Engineer: Which surface does this nanobody cover on its target, a glutamine--fructose-6-phosphate aminotransferase from Bacilli?

Target sequence: MQWLQQKPTQHIAVLAILASVAAELNGQSLDFDLVKELGIVANAMEALVDQKDEMEQIARDFFTVTRNAFFIGRGLDYYVCLEGSLKLKEISYIQAEGFAGGELKHGTIALIEEGTPVIALATQEHVNLSIRGNVKEVVARGANPCVISLKGLEDEGDRFVLPAVHPALAPLASVVPLQLIAYYAALHRGCDVDKPRNLAKSVTVE

Starting nanobody: QVQLVESGGGLVQVGGSLRLSCVVSGSIPSEYVMGWYRQAPGKRREMVADILINDRIDYAGSVKGRFTISRDNAKKTSYLQMNNVKPEDTGVYYCRLNTGFPYWGQGTQVTVSS

Structure prediction before any mutation:
């Protein structure tokens, strides 16, 4: 927990996510009480931190031996996927890439091998069927899926369900599990989570 | 195809000792995590011990100091030495091999009697 709050890279990541949420809201009038909904998100974030043992088990299940991982999301979930994949790459040195679900059709799906972990975020109702279809596509290629969904959008078999928050603010909640998973993945692989190596060195995959 | 076969389960008295073995057959990659999980009646399966790819060993808090995991790479065998067993250690013990995909054994029953 201190790791999430104390490191400069975490502050930059939080700012980048907030900028992404603000950009998505910029073309809309707010039809909800932002102060109230931020309070709900803060409570959800606290509850998610209390579930750190579950995040550690996810890291054990998906990220202890893999060299590659993929994160997929649509809409606002795409930005969280970019952040989650970058964090995993930075501190655990896994070749992690984030994609919009629609990008799976070209060369990207050919990179899926038997057992490749794929985290999918499903927090946006308007694209929920689309992201669920993308999960089925990668599973058909042999991927090991880890679906993280928002309460109210969950399906049977989802690995983890986030507490209910306003969908426009879902990135603030969903980023917490991804940062914890990256932390535990790095810890399990013997990486120094407090002193990451030079990023250019850490992303060489060949 | 990878197969895991557990052995060594059975009845053990409180405070006693038991040694579980898991033999892996088939072709496995050079990097993997070998571990043991257990499931008590009515409870979820829980991690007991893992040997990670960097040879770090993780134990569940409930077994630390009492259980020891080890492996023999030449025999493709994992061992769980259970000492000073307690009634809460009763359950089905599963060997787990994680190569990027989790493989499970069929489980071996351990019953701790008073």
């Amino acid at each position: 927990m201190q790791w999430l709050q104390q490191k400069p890279t975490q502050h930059i990541a939080v700012l980048a996510i907030l900028a992404s949420v603000a950009a998505e809201l910029n073309g809309q009038s707010l039809d909800f009480d932002l102060v109230k909904e931020l309070g709900i998100v803060a409570n959800a974030m606290e509850a998610l931190v209390d579930q750190k043992d579950e995040m550690e088990q996810i890291a054990r299940d998906f990220f202890t031996v893999t060299r590659n991982a993929f994160f997929i999301g649509r809409g606002l979930d795409y930005y969280v996927c970019l952040e989650g994949s970058l964090k995993l790459k930075e501190i655990s040195y896994i070749q992690a890439e984030g994609f919009a679900g629609g990008e799976l059709k070209h060369g990207t799906i050919a990179l899926i091998e038997e057992g490749t972990p794929v985290i999918a975020l499903a927090t946006q109702e308007h694209v929920n069927l689309s992201i669920r279809g993308n999960v089925k596509e990668v599973v058909a290629r042999g991927a090991n899926p880890c679906v993280i969904s928002l309460k109210g959008l969950e399906d049977e078999g989802d690995r983890f369900v986030l507490p209910a928050v306003h969908p426009a603010l879902a990135p603030l909640a969903s980023v917490v599990p991804l940062q914890l998973i990256a932390y535990y993945a790095a810890l399990h692989r013997g990486c120094d989570v407090d002193k990451p190596r030079n990023l250019a060195k850490s992303v060489t995959v060949e | 195809q990878v197969q895991l076969v557990e052995s060594g389960g059975g009845l053990v008295q409180v405070g006693g000792s038991l040694r579980l073995s898991c033999v892996v057959s088939g072709s496995i990659p050079s990097e993997y995590v070998m571990g043991w999980y257990r499931q008590a009646p009515g409870k979820r399966r829980e991690m007991v011990a893992d040997i990670l790819i960097n040879d770090r060993i993780d134990y569940a808090g409930s077994v630390k100091g009492r259980f020891t995991i080890s492996r023999d790479n030449a025999k493709k065998t994992s061992y769980l030495q259970m000492n000073n067993v307690k009634p809460e250690d009763t359950g089905v013990y599963y060997c787990r091999l994680n190569t990027g995909f989790p493989y499970w054994g069929q489980g071996t029953q351990v019953t701790v009697s008073s």

Analyst: It covers a charged helix, the loop after it and a second helical patch. Binder Arg44, Asp50, Asp58 and Arg96 form salt bridges along the charged helix, at target Glu54, Arg60 and Asp61. Binder Asn98 reaches target Thr64 in the loop, while binder Leu52 and Arg56 meet the second patch at Leu187 and His188. Numbering is sequential along each chain, not by an antibody scheme. All structures and outcomes here are predictions, and real binding may differ.

Engineer: The starting design is our parent sequence. Might the R56N mutant, in CDR2, be expected to bind more poorly?

Analyst: Yes, poorer binding is expected. Binder Arg56 hydrogen-bonds to the backbone of target Leu187, whereas asparagine, probably too short, finds no lasting partner. A new contact between binder Ile53 and target Val65 does not compensate, and the parent stays.

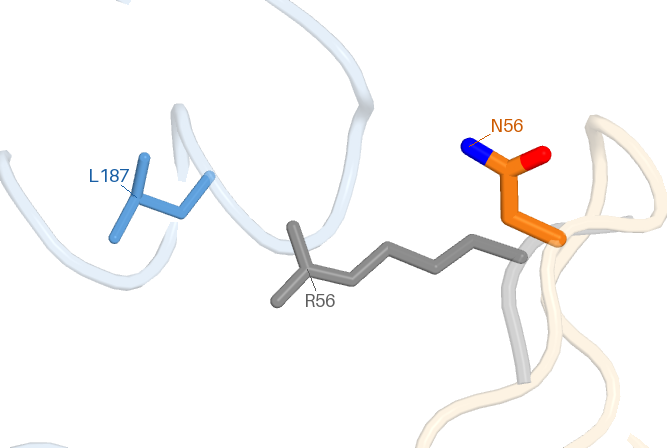
R56N near target Leu187, with the old side chain gray, the new one orange and target residues blue. Only one of the repeated predictions is pictured each time, with dashes for its possible hydrogen bonds; the text counts only contacts that most of the models share.

Engineer: Give a verdict on I53Y, also in CDR2: tighter, looser or the same?

Analyst: Much looser, by prediction. Binder Ile53 only grazes target Thr64 and Val65, yet with tyrosine there is no reliable bound arrangement. The ring may be too bulky for this spot, so isoleucine stays.

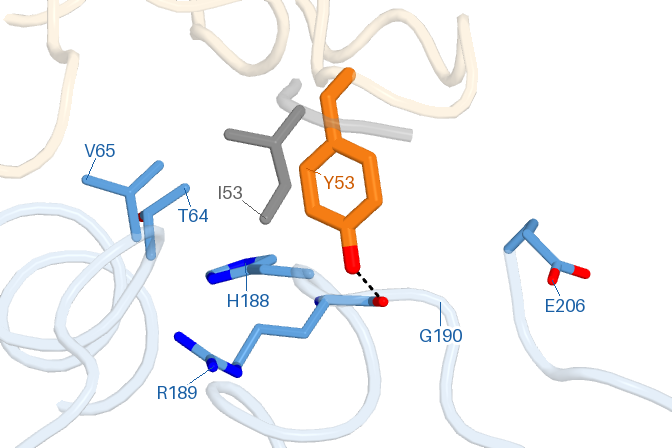
I53Y with target Thr64, Val65, His188, Arg189, Gly190 and Glu206.

Engineer: What is your best estimate for F101Y in CDR3: does it strengthen, weaken or preserve binding?

Analyst: Preserves it, by this estimate. Binder Phe101 just brushes target Glu114 and Gly115, and tyrosine holds no stable contact, so little seems to be at stake in this parent. The salt bridge from binder Glu31 to target Arg67 also disappears, without evident cost. The swap is not kept.

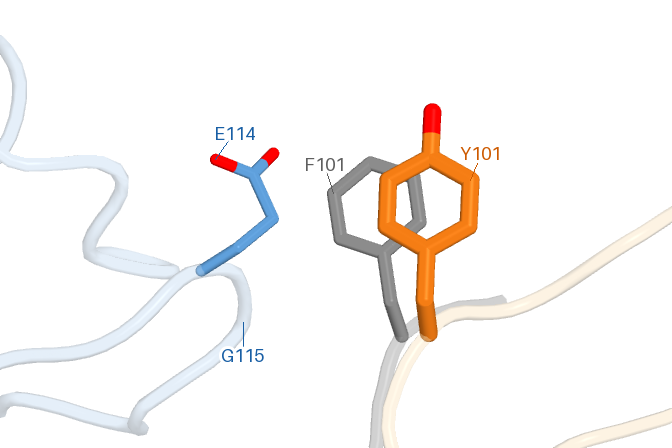
F101Y beside target Glu114 and Gly115.

Engineer: Does T99Y, in the same loop, leave binding unchanged?

Analyst: No, predicted binding goes up. Threonine and tyrosine both merely skim target Val65, so the gain may be indirect. Binder Asn98 gains a hydrogen bond to the backbone of target Asp61, the backbone of binder Gly100 bonds to target Asn144, and binder Ile53 settles against Val65. This mutant becomes the parent sequence.

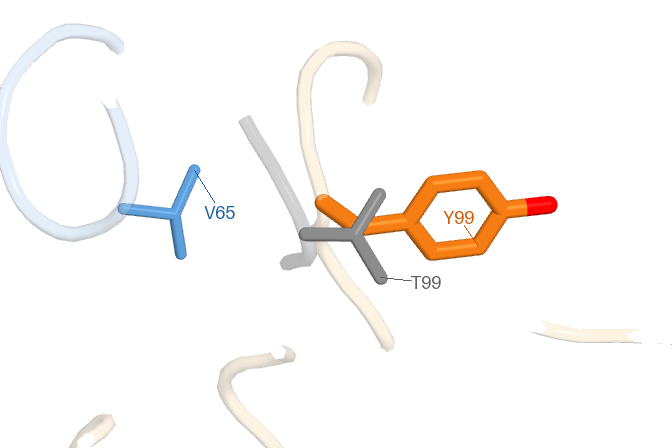
T99Y beside target Val65.

Engineer: Might Y32M in CDR1, together with G100R in CDR3, be expected to bind more poorly?

Analyst: Yes, the pair should bind less well. Binder position 32 has only a glancing contact with target Val65 either way. Arg100 loses glycine's backbone hydrogen bond to target Asn144 and lies loosely among Val65, Glu114, Gly115 and Asn144. That lost bond is a plausible cause, but the swaps cannot be separated, and neither is kept.

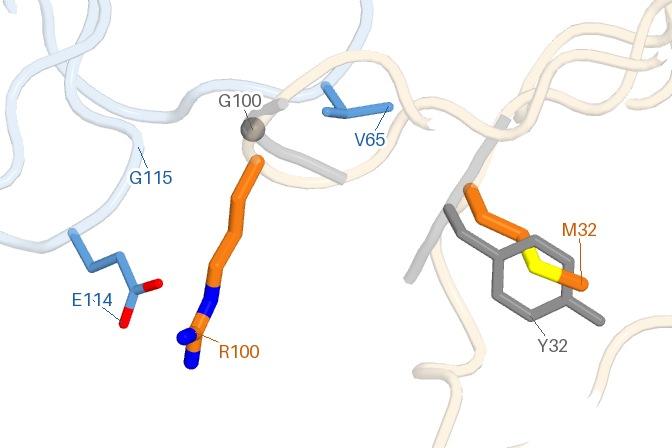
G100R and Y32M with target Val65, Glu114 and Gly115.

Engineer: Tighter, looser or the same for D58T in CDR2 with F101T?

Analyst: Far looser, as modelled. Binder Asp58 trades its salt bridge with target Arg60 for a hydrogen bond from threonine. Binder Phe101, which in this parent rests against target Glu114, Gly115, Ala143 and Asn144, becomes a threonine that hardly reaches Gly115. The contacts gained with T99Y vanish too, although binder Val33 now meets target Thr64. Either swap could be costly, and both are dropped.

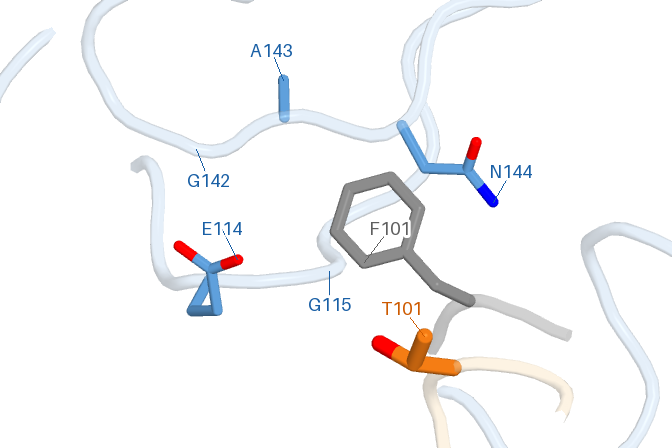
F101T with target Glu114, Gly115, Gly142, Ala143 and Asn144.

Engineer: Would you estimate that R96Y, at the base of CDR3, strengthens, weakens or preserves binding?

Analyst: Weakens it greatly, by this estimate. Binder Arg96 forms a salt bridge with target Asp61, and the tyrosine mutant has no dependable placement on the target. A neutral ring cannot balance that carboxylate, which likely explains the loss. Arginine stays.

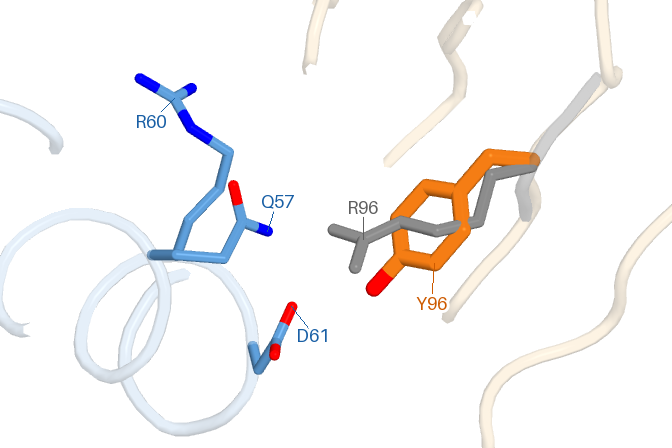
R96Y laid onto the parent's pose, with target Gln57, Arg60 and Asp61.

Engineer: Do I53L and D55G, together in CDR2, leave binding unchanged?

Analyst: No, computed binding goes up. Binder Leu53 leans on target Val65 as isoleucine does, and position 55 has no consistent contact before or after. Binder Arg56 even loses its bond to the backbone of target Leu187, so that bond seems dispensable. The contacts do not explain the gain, and neither swap can claim it alone. Both enter the parent sequence.

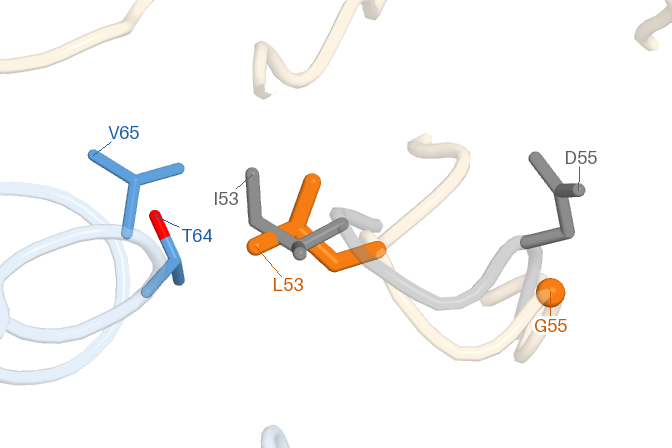
I53L and D55G with target Thr64 and Val65.

Engineer: Should we expect F101G to bind more poorly?

Analyst: Yes, much poorer binding is expected. Glycine removes the ring that covers target Glu114, Gly115, Ala143 and Asn144, leaving a faint touch on Asn144. Binder Asn98 gains a bond to the backbone of target Arg60, but that apparently cannot replace a broad packing surface. Phe101 stays.

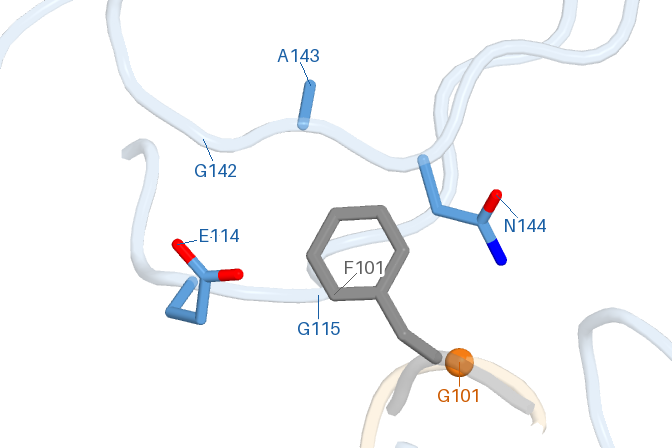
F101G with target Glu114, Gly115, Gly142, Ala143 and Asn144.

Engineer: And your verdict on F101Y in the present parent: tighter, looser or the same?

Analyst: Looser, in the prediction. Binder Tyr101 still lies against target Gly115 and Asn144 and adds hydrogen bonds to the backbones of Gly142 and Ala143, but gives up the packing on Glu114 and Ala143. The swap is neutral in the starting design, where the ring is hardly engaged; once the ring is seated, a hydroxyl may disturb its fit. Phenylalanine remains.

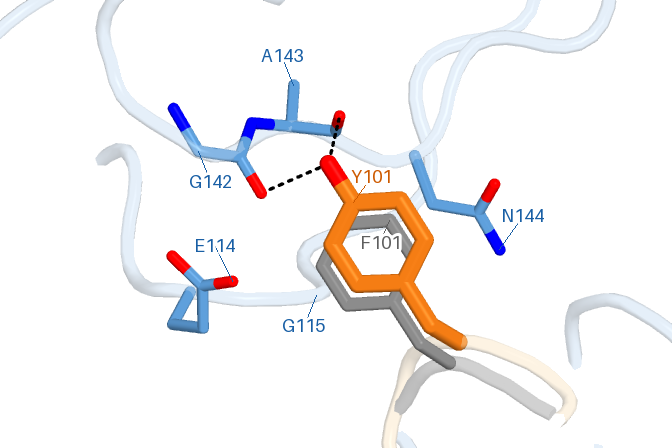
F101Y with target Glu114, Gly115, Gly142, Ala143 and Asn144.

Engineer: By your best estimate, does G100P with F101G strengthen, weaken or preserve binding?

Analyst: Weakens it sharply, by this estimate. Binder Pro100 presses on target Val65, Thr66 and Gly115, but the backbone bond to Asn144 goes, as does the bond from binder Asn98 to target Asp61. Gly101 scarcely meets Gly115. Since F101G alone is already very costly, proline's share is unclear. The parent stands.

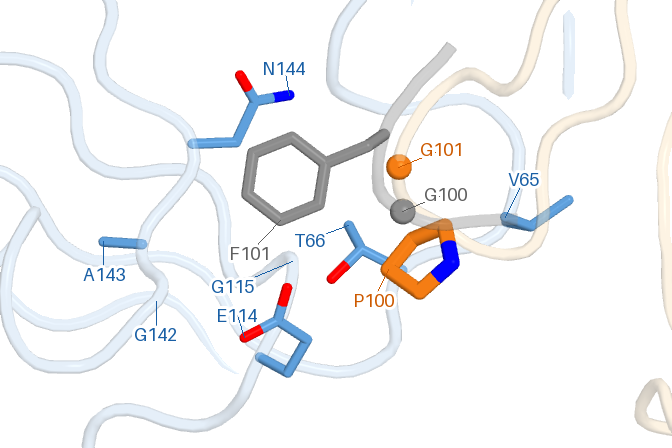
F101G and G100P with target Val65, Thr66, Glu114, Gly115, Gly142, Ala143 and Asn144.

Engineer: Is binding unchanged by D50S in CDR2?

Analyst: No, predicted binding goes far down. Binder Asp50 pairs with target Arg60, and with serine the complex has no trustworthy pose. Serine is shorter and uncharged, so the missing salt bridge is the likely reason. Aspartate stays.

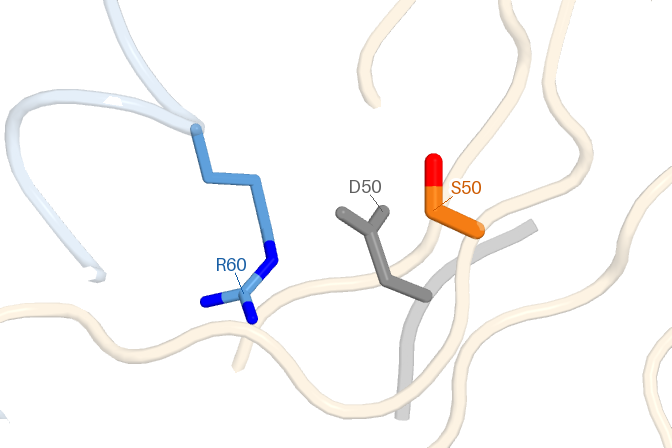
D50S beside target Arg60.

Engineer: Might P102V, in CDR3, be expected to bind more poorly?

Analyst: No; it should bind better. Binder Pro102 makes no sustained contact, whereas valine nestles against target Asp61, and binder Asn98 adds a bond to the backbone of target Arg60. Valine may both fill space and free the loop from proline's restraint. This mutant becomes the parent sequence.

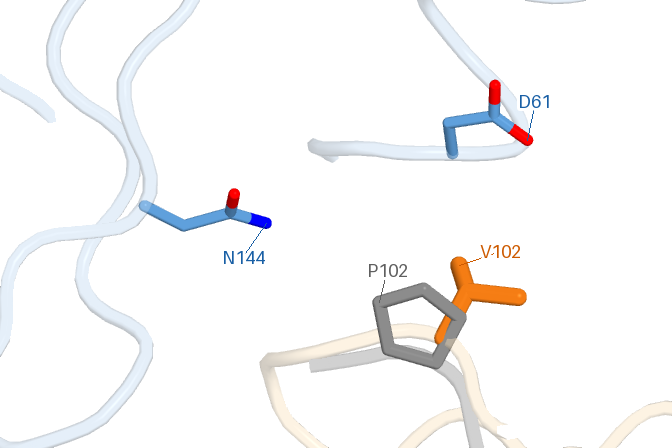
P102V with target Asp61 and Asn144.

Engineer: Give a verdict on Y32D: tighter, looser or the same?

Analyst: Much looser, as computed. Both residues only graze target Val65, but binder Leu52 comes away from target Thr64 and binder Arg56 from target His188, while binder Asn98 gains a bond to Thr64. The tyrosine may support the binding loops from within, which would also fit the loss in the mutant carrying Y32M. Tyr32 is retained.

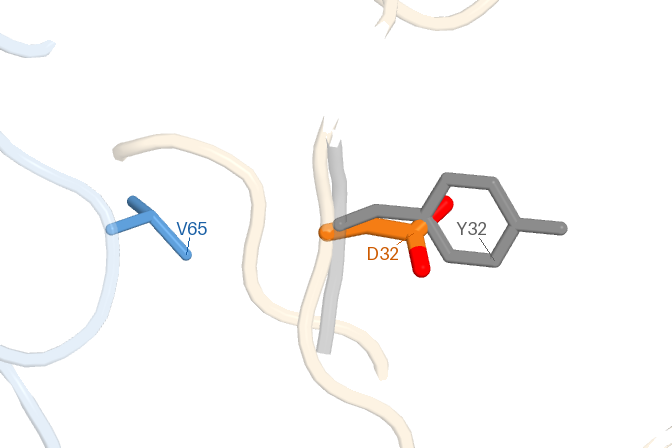
Y32D beside target Val65.

Engineer: Does N98G in CDR3 strengthen, weaken or preserve binding, in your estimate?

Analyst: Weakens it, by this estimate. Binder Asn98 hydrogen-bonds to the backbones of target Arg60 and Asp61, while glycine only skims Val65. Removing the whole side chain may leave a gap or make the loop too flexible. The parent is unchanged.

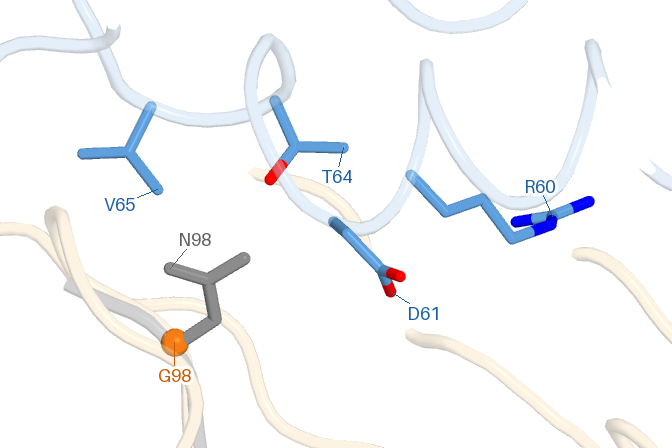
N98G with target Arg60, Asp61, Thr64 and Val65.

Engineer: Does D50N leave binding unchanged?

Analyst: No, modelled binding drops steeply. The salt bridge from binder Asp50 to target Arg60 is gone, and no convincing docked arrangement emerges. Asparagine keeps nearly the same shape yet fares as badly as serine, which points to the negative charge as the requirement. Asp50 stays.

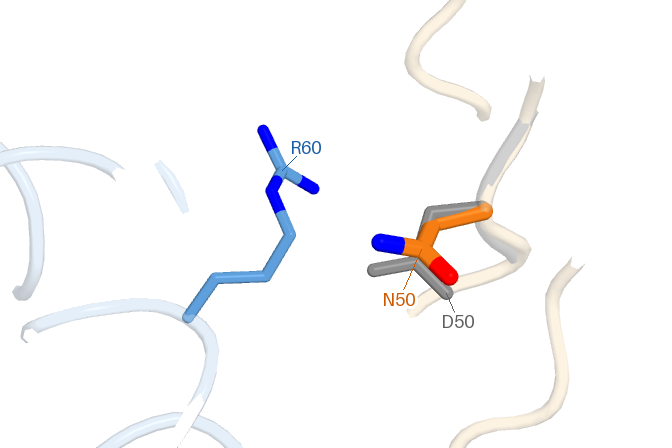
D50N laid onto the parent's pose, with target Arg60.

Engineer: Might the reversion Y99T be expected to bind more poorly?

Analyst: No; binding should be similar. Either residue just brushes target Val65. Binder Arg44 loses its salt bridge with target Glu54, but binder Asp58 also escapes the nearby like charge of target Glu56. The tyrosine's earlier advantage seems to depend on the surrounding sequence. With nothing gained, the parent keeps it.

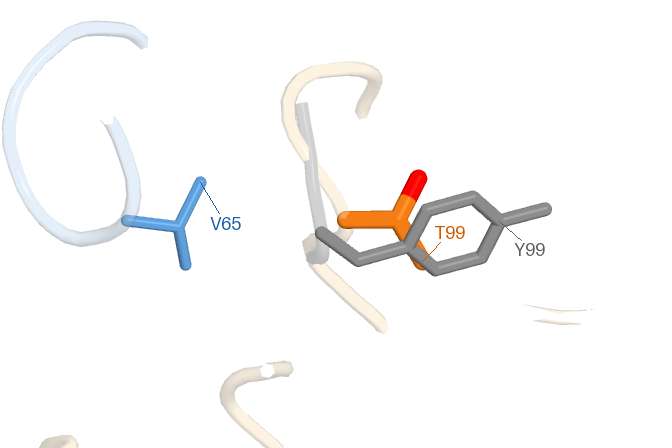
Y99T beside target Val65.

Engineer: Tighter, looser or the same with N98V?

Analyst: The same, by prediction. Binder Val98 gives up the hydrogen bonds to the backbones of target Arg60 and Asp61 and lightly touches Asp61, Thr64 and Val65. Set beside the loss with glycine, this suggests that having a side chain matters more here than those bonds do. The swap is not adopted.

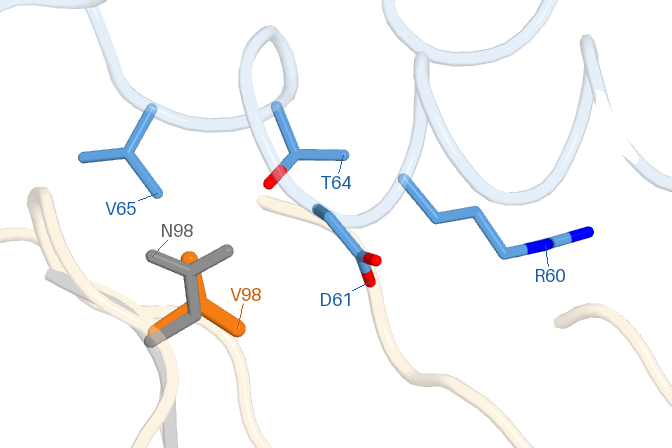
N98V with target Arg60, Asp61, Thr64 and Val65.

Engineer: Which design is best overall?

Analyst: The one carrying I53L, D55G, T99Y and P102V. It is predicted to bind far better than the start, with a confidently modelled interface.

Final sequence: QVQLVESGGGLVQVGGSLRLSCVVSGSIPSEYVMGWYRQAPGKRREMVADILLNGRIDYAGSVKGRFTISRDNAKKTSYLQMNNVKPEDTGVYYCRLNYGFVYWGQGTQVTVSS

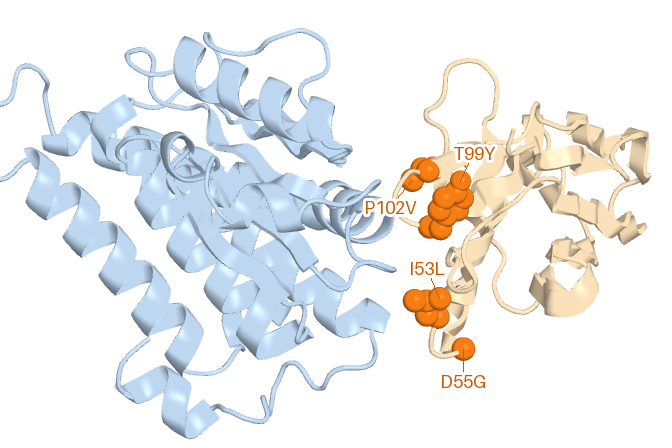
The whole final complex, with the target pale blue, the binder pale orange and the side chains that differ from the start as orange spheres.

Engineer: So what does this target want from a binder?

Analyst: The predictions favor complementary charges on the helix: aspartate at binder position 50 for target Arg60, and arginine at 96 for target Asp61. Binder Asp58 also pairs with Arg60, though its own contribution is not isolated. In CDR3 they favor phenylalanine at 101 across target Glu114, Gly115, Ala143 and Asn144, valine at 102 against Asp61, and a compact side chain such as asparagine or valine at 98. Glycine at 100, whose backbone bonds to Asn144, is the safest choice, while 99 accepts tyrosine or threonine in the final design.

Elsewhere they favor an aliphatic residue at binder position 53 against target Val65, arginine at 56 beside target His188, and tyrosine at 32 despite its slight contact. They argue against neutral replacements at 50 or 96, a bulky ring at 53, aspartate at 32, asparagine at 56, glycine at 98, and shrinking the seated ring at 101 or adding a hydroxyl to it.